# A nanobody against monotreme interleukin-1

The surface covered by the nanobody on its target, interleukin-1 from Monotremata, lay mostly in the C-terminal part of the chain. It combined loops bearing aromatic, polar and acidic side chains with short stretches of strand.

Target sequence: MSAQVQKSPLDTDSQGHKQYAESAPNGTLCDTANKYWMLVDKTVVAVPKSSNTNPDIFTLMPNRDPTAVEKGKPVYIGIQNKDLCLCCEDSGGQPVLQVKDKKIMDLYHNGDKSNCFRFYQNKSGSDTHSFESVAHPGWFICTSPHTEEPVSLTDKRGETHFTDFCFELK

Starting nanobody: EVQLVESGGGLVQPGGSLRLSCAASGGTSITGLMGWFRQAPGKEREFVAAIDSRSGYTAYADSVKGRFTISADNSKNTAYLQMNSLKPEDTAVYYCAKILGPNRKDWGQGTLVTVSS

Computed backbone of the complex, before any changes:
Amino acid sequence: MSAQVQKSPLDTDSQGHKQYAESAPNGTLCDTANKYWMLVDKTVVAVPKSSNTNPDIFTLMPNRDPTAVEKGKPVYIGIQNKDLCLCCEDSGGQPVLQVKDKKIMDLYHNGDKSNCFRFYQNKSGSDTHSFESVAHPGWFICTSPHTEEPVSLTDKRGETHFTDFCFELK
Amino acid sequence: EVQLVESGGGLVQPGGSLRLSCAASGGTSITGLMGWFRQAPGKEREFVAAIDSRSGYTAYADSVKGRFTISADNSKNTAYLQMNSLKPEDTAVYYCAKILGPNRKDWGQGTLVTVSS
């Protein structure tokens, strides 16, 4: 994305609101134990930051659906400069967080009828946010207290896994 | 199959101490994330403490912070919960668990702790 990207609306919703895909925030995601989200193969894991660790940049793309405000701001979560998005799917009777080959702009323009790519982003502290699956209410993105574990989903907040994340703009 | 056996429960006066043990057997290791939970009569099971035996990371419920200490001894394949300054509201059946994921736990049978004068 160059600094020359046109500032005109990419689209206009039925209420005349302008949603600029190029203005969607990009940043790092970190849990409250200072572990950063990082793509390893096709799995997002949480690892401590070090001089040899470069966290990946994630895009939190606002959805165009205005009806979701009561439960939080719905977003798509993608990995910057890759055609990969996070998705919450059923596997063996439980929701599972997966990385899918999906262009975030296709989601932005066409929506997601299954809701599996949609997460409610809510403030959960002064500098933290939670991400609740739209397709599976009550299920939140979480990280393990153990390092290098996959980022996953839980319906048990406040126990052993972290569900509050710092998003640091880049 | 995972076999976790809790021991060390009993009757204790307020202000007293107990040490609970959770021994793993049947080829099961305590390596990784282990936890203690408790269930008082008529209440749901609630989180008490957890330890990642590899890193030593610990977490505690607010109601037990400063009074309870979780630990693990990998050589004995056993996790421990040291409970100090016990209160009547600590009365419950205490369960240990191997935490295989945020929503997957293998539970022990439980050990009763009664705090009463």

All structures and outcomes here were computed by structure prediction, and none was measured in an assay. Each candidate was made from the running best, initially the starting nanobody, and compared with it. Residues are numbered sequentially along each chain, not by an antibody convention.

## CDR1, CDR2 and the target loop bearing His146

The first candidate combined Y57L and G101T. Binder Tyr57, in CDR2, had rested against target Pro145 and Phe162, while Gly101, in CDR3, had only grazed target His161. The predicted change in binding was a large decrease. No reliable complex emerged, and the loss could not be assigned to either mutation alone.

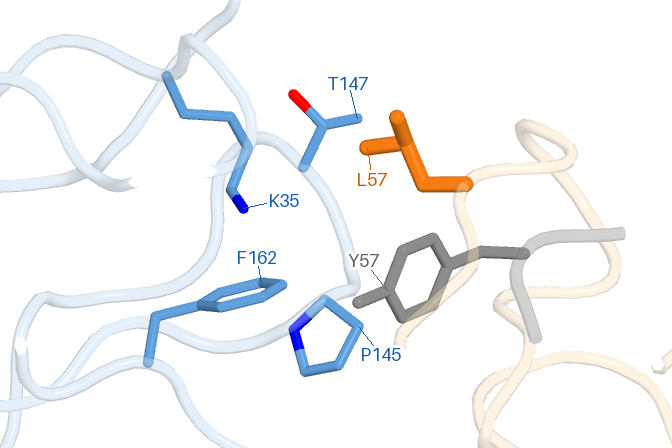
Y57L near target Lys35, Pro145, Thr147 and Phe162, with the old side chain gray, the new one orange and target residues blue. Here and below, any dashes link polar atoms that lie close in one sampled model; a bond that most other predictions lack is treated as absent in the text.

R54Y replaced a CDR2 arginine that lightly brushed target His146. Predicted affinity declined steeply from the running best, and the variant had no dependable placement. So faint a contact did not explain so large a loss.

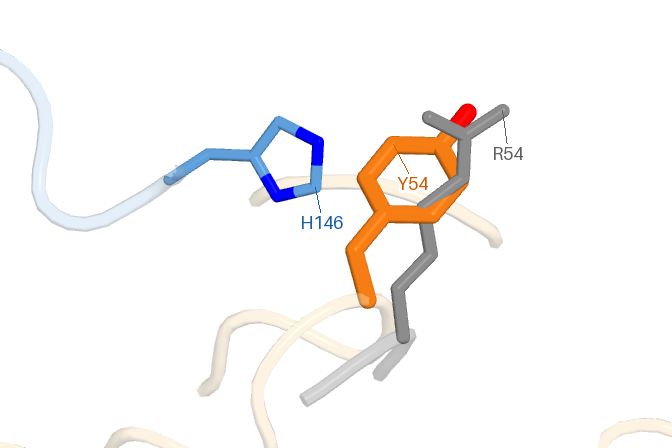
R54Y, overlaid on the earlier pose, beside target His146.

D52V altered the CDR2 aspartate that lay against target His146 and hydrogen-bonded to it. The modelled interaction with the target suffered badly, leaving the binding mode uncertain. Valine cannot accept a side-chain hydrogen bond, which probably deprived the histidine of its partner.

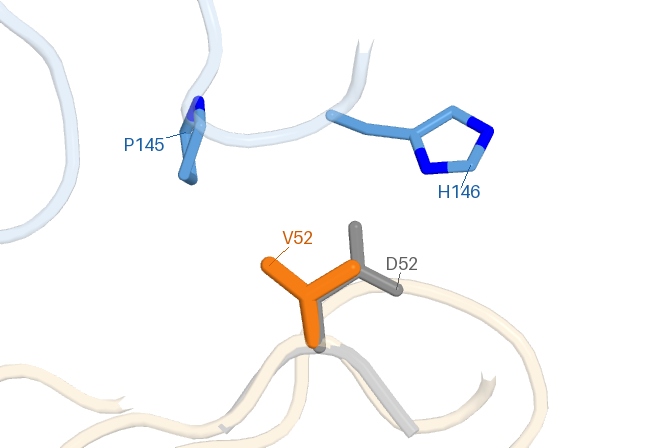
D52V, overlaid on the earlier pose, near target Pro145 and His146.

Y57S, made alone, removed the binder ring that met target Pro145 and Phe162. Computed binding decreased sharply, and no trustworthy arrangement was found. Aromatic rings stack well with proline and phenylalanine, and serine presumably offered too little surface to do the same job.

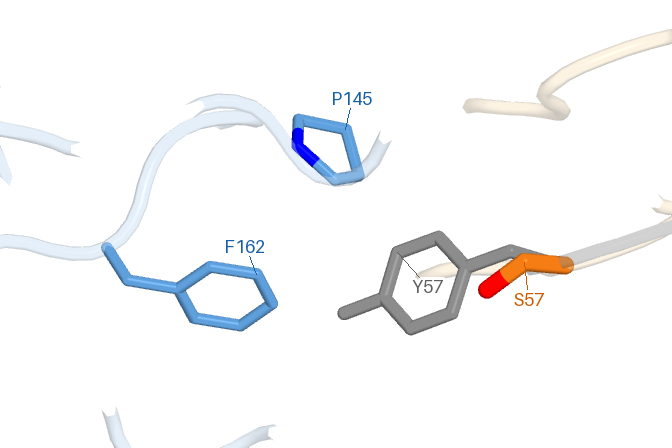
Y57S, overlaid on the earlier pose, near target Pro145 and Phe162.

In CDR1, L33T changed a leucine that also leaned on target Pro145. Predicted affinity fell far below the running best, with no convincing complex. The shorter, more polar threonine may have left the nonpolar proline ring poorly covered.

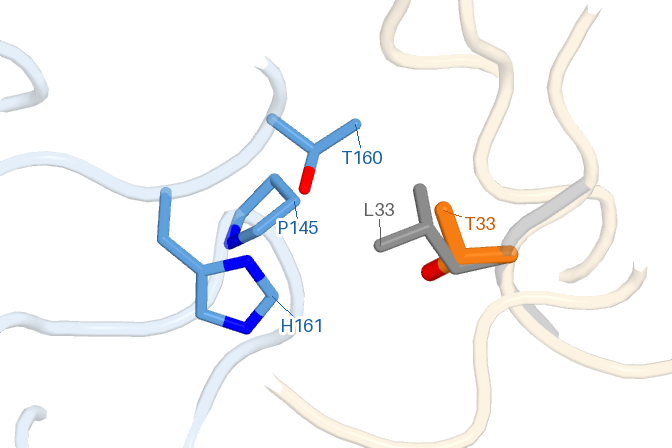
L33T, overlaid on the earlier pose, near target Pro145, Thr160 and His161.

## CDR3 and the edge of CDR2

P102R replaced the CDR3 proline nestled among target Cys142, Thr154 and His161. The modelled interaction suffered severely, and the variant could not be positioned with confidence. Proline is compact and restrains the backbone, so a long, charged arginine may have both crowded the site and loosened the loop.

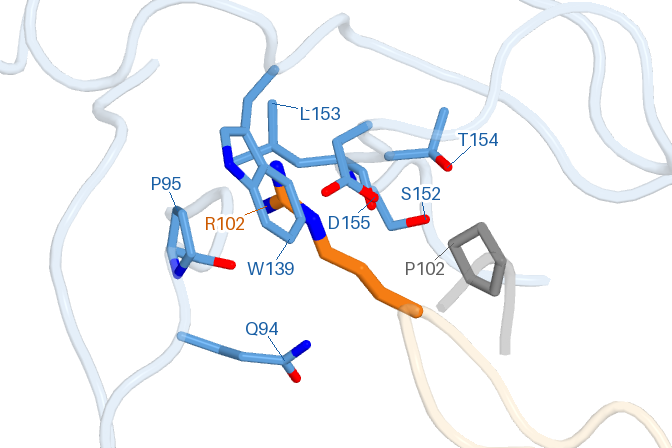
P102R, overlaid on the earlier pose, near target Gln94, Trp139, Leu153 and Thr154.

G101R and P102N together changed the binder glycine that skimmed target His161 and the proline that met Cys142, Thr154 and His161. The predicted result was a large decrease in binding, without a settled complex. This was consistent with a need for proline, although the arginine could also have contributed.

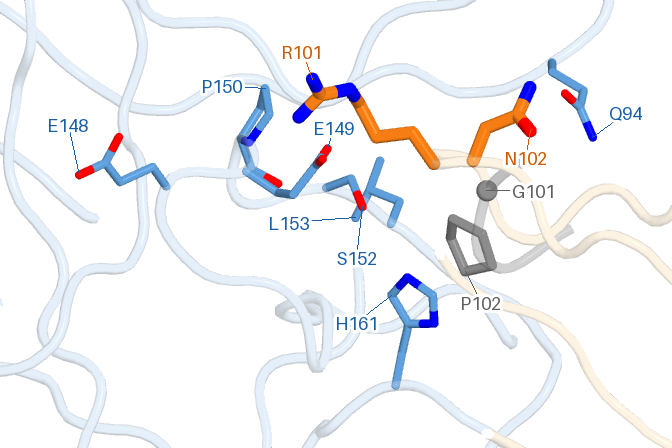
G101R and P102N, overlaid on the earlier pose, near target Gln94, Ser152, Leu153 and His161.

R54S put a small residue in place of the CDR2 arginine at the fringe of target His146. Predicted affinity dropped steeply, and the binding mode was again unresolved. Since both a large and a small neutral replacement had fared poorly, arginine's charge or reach may have mattered more than its light contact suggested.

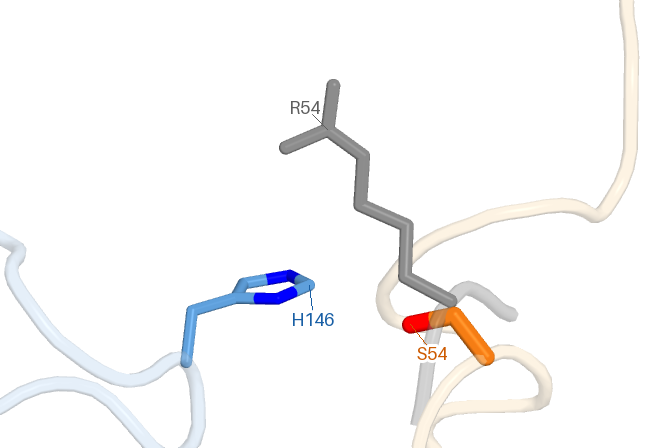
R54S beside target His146.

K105R exchanged the CDR3 lysine that formed a salt bridge with target Glu159. The modelled interaction benefited, and this candidate became the running best. Arg105 kept the bridge. Nearby, binder Asn103 traded a hydrogen bond to target Asp155 for one to the Leu153 backbone, and Pro102 lost its packing against target Thr154. Arginine's flat guanidinium group may have paired better with the carboxylate, though the loop's adjustment could also have helped.

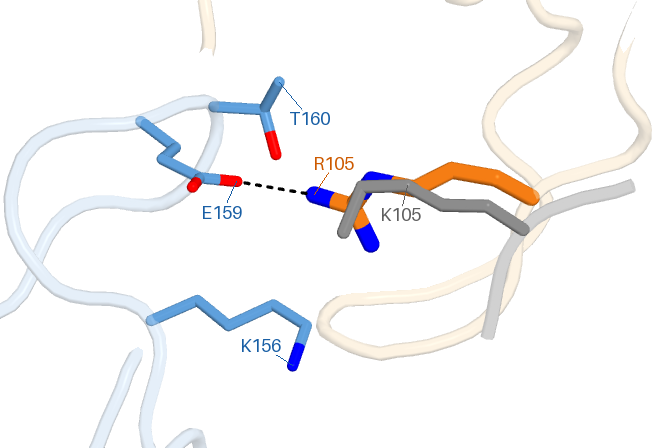
K105R near target Lys156, Glu159 and Thr160.

L100W enlarged a CDR3 residue that had no persistent contact with the target. Predicted binding was essentially unchanged, and the mutation was not kept. Trp100 also made no lasting contact, although binder Arg105 now lay against target Lys156. The extra bulk apparently had nothing on the target to engage.

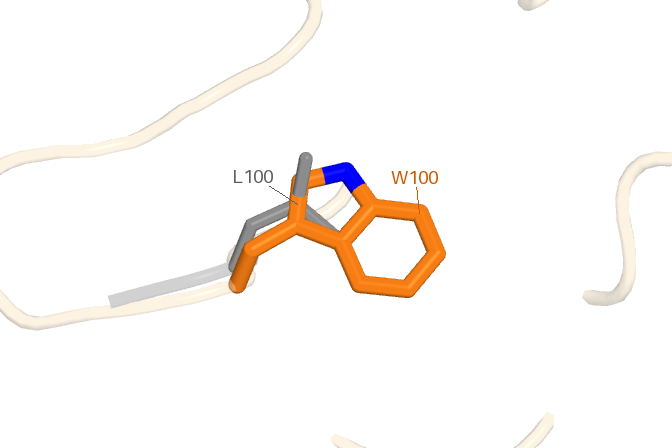
L100W, with no target residue close enough to be drawn.

## The aromatic and acidic residues of CDR2

Y57A cut the binder tyrosine beside target Pro145 and Phe162 back to a methyl group. Predicted affinity declined greatly from the running best, and no credible complex remained. As with serine, the missing ring was the likely cause.

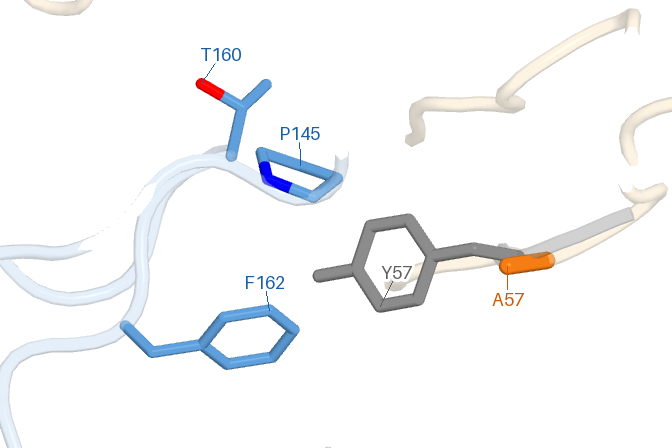
Y57A near target Pro145, Thr160 and Phe162.

D52Y placed an aromatic side chain where the binder aspartate had touched and hydrogen-bonded to target His146. The modelled interaction suffered heavily, with no reliable orientation. Tyrosine can form hydrogen bonds, but its hydroxyl is neutral and sits much farther from the backbone, so it probably could not imitate a short carboxylate.

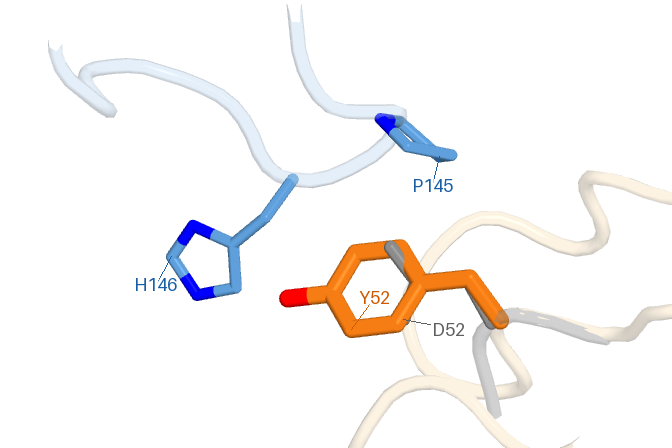
D52Y near target Pro145 and His146.

D52N and G101Q altered that same partner of target His146 along with the CDR3 glycine bordering target His161. Computed binding decreased greatly, and the placement was uncertain. Asparagine preserves aspartate's size without its charge, which hinted that charge mattered, but Gln101 prevented a firm conclusion.

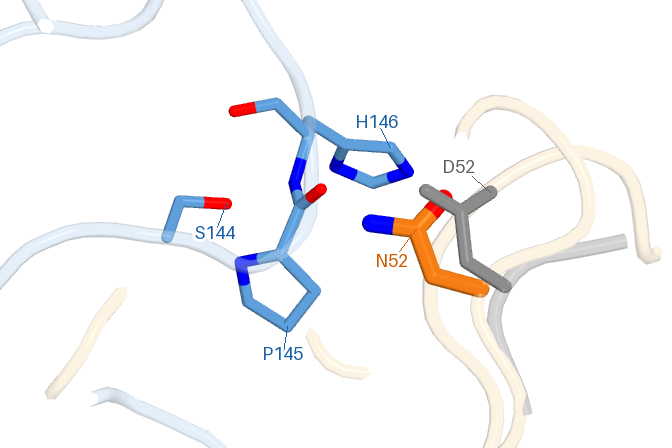
D52N, overlaid on the earlier pose, near target Ser144, Pro145 and His146.

## Across the site, from target Trp139 to Thr160

The next candidate paired S53T with N103V. Binder Ser53, in CDR2, had no regular target contact. Asn103, in CDR3, lay against target Trp139 and Thr154 and hydrogen-bonded to Thr154 and the Leu153 backbone. Predicted affinity improved over the running best, and both mutations were carried forward.

Thr53 stayed clear of the target, while Val103 gave up the hydrogen bonds and settled against target Gln94 and Trp139. Binder Pro102 regained its packing with target Thr154, and framework Phe47 lost contact with target Thr160. A better nonpolar fit was plausible, but this candidate could not separate the two mutations.

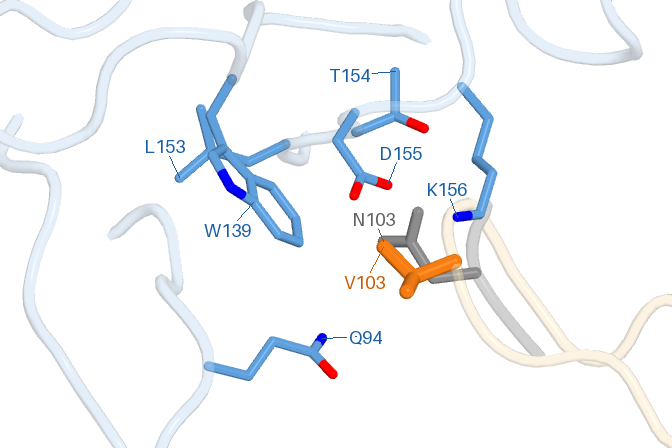
N103V near target Gln94, Trp139, Leu153 and Thr154.

L33S and Y57N changed both binder residues covering target Pro145. Tyr57 also met target Phe162 and, in this running best, hydrogen-bonded to the Thr160 backbone. The modelled interaction suffered greatly, and no firm binding mode appeared. Both positions had already responded poorly to smaller residues, so either mutation might have been enough.

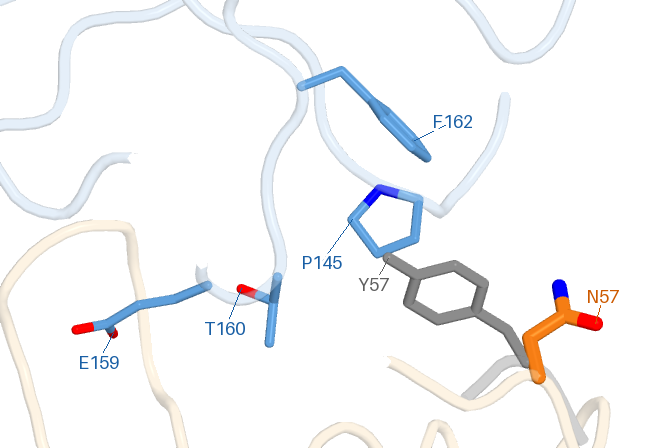
Y57N, overlaid on the earlier pose, near target Pro145, Glu159, Thr160 and Phe162.

D52G removed the binder side chain that hydrogen-bonded to target His146. The predicted change in binding was a large decrease, without a dependable complex. Glycine adds no bulk, so crowding could not explain every result here. Loss of the carboxylate was the feature that all the replacements shared.

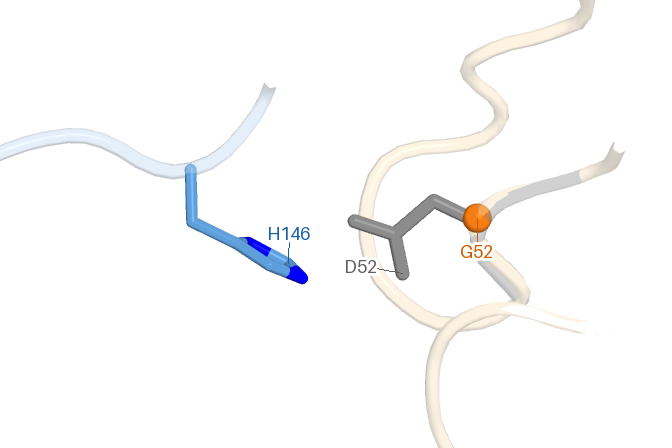
D52G, overlaid on the earlier pose, beside target His146.

V103N restored asparagine in place of the binder valine touching target Gln94 and Trp139, while leaving Thr53 in place. Predicted affinity declined from the running best, so valine was retained.

Asn103 recovered its hydrogen bonds to target Thr154 and the Leu153 backbone, and binder Phe47 again touched target Thr160. However, binder Pro102 lost both its packing and a backbone hydrogen bond with target Thr154. This reversal isolated a benefit from valine, which probably suited Trp139 and let the neighbouring proline sit more closely.

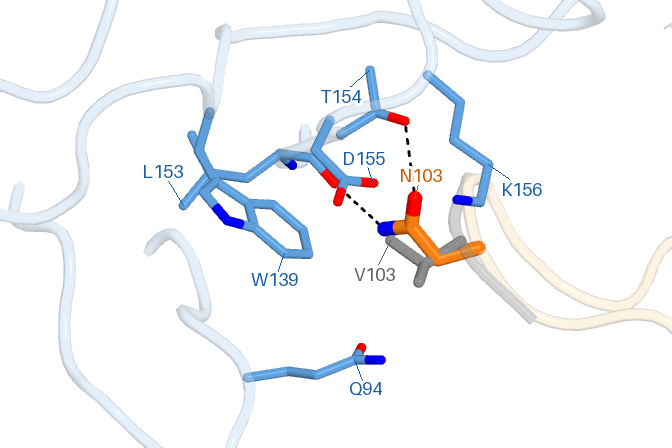
V103N near target Gln94, Trp139, Leu153 and Thr154.

I99V shortened a CDR3 isoleucine that by then made only glancing contact with target Thr160. The modelled interaction benefited, and the candidate became the running best. Val99 sat properly against Thr160. Valine keeps isoleucine's branching with one carbon fewer, which may have allowed a closer approach.

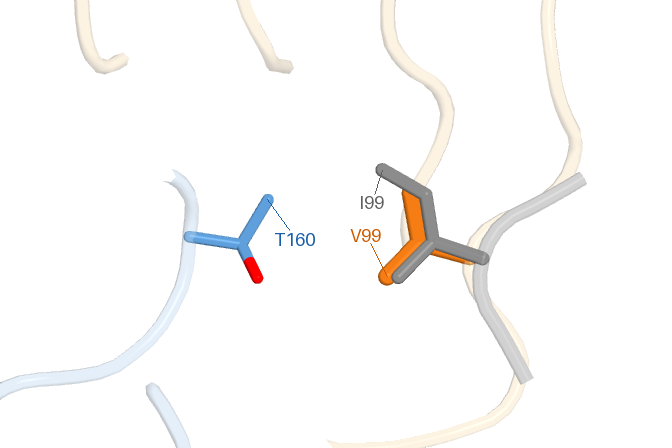
I99V beside target Thr160.

## The whole interface

The best design overall carried S53T, I99V, N103V and K105R. Its interface was modelled with confidence, and its predicted binding was far better than that of the starting nanobody.

Final nanobody: EVQLVESGGGLVQPGGSLRLSCAASGGTSITGLMGWFRQAPGKEREFVAAIDTRSGYTAYADSVKGRFTISADNSKNTAYLQMNSLKPEDTAVYYCAKVLGPVRRDWGQGTLVTVSS

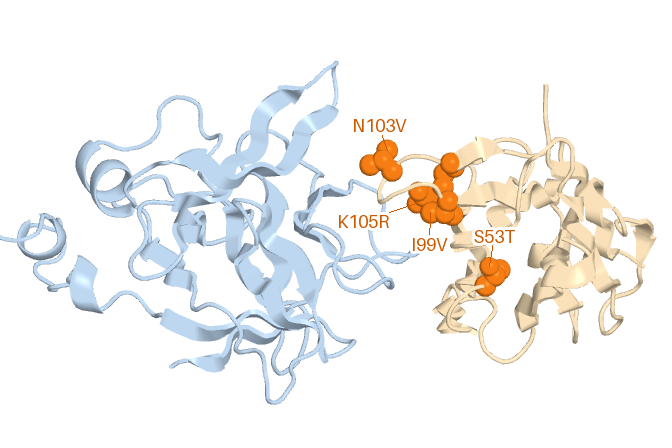
The final complex, with the target pale blue, the binder pale orange and side chains that differ from the start shown as orange spheres.

Around target Pro145 and His146, the predictions favored keeping the starting chemistry. Binder position 33 called for leucine, which in the final model touched target Pro145 and Thr160, and position 57 for an aromatic tyrosine against Pro145 and Phe162. Target His146 was best served by binder Asp52 and Arg54, both of which hydrogen-bonded to it in that model.

In CDR3, the predictions favored compact nonpolar side chains: Val99 against target Thr160, Pro102 against Cys142, Leu153, Thr154 and His161, and Val103 against Gln94 and Trp139. At position 105 they preferred arginine to lysine for the salt bridge with target Glu159, a residue also touched by framework Phe47.

They argued against shrinking binder residues 33 or 57, removing the charges at 52 or 54, replacing Pro102, or choosing asparagine at 103 merely for its hydrogen bonds. Extra bulk at 100 brought no predicted gain, and Thr53 had no demonstrated benefit of its own. Gly101 was changed only alongside other residues, always with a large predicted loss, so retaining it was the cautious choice.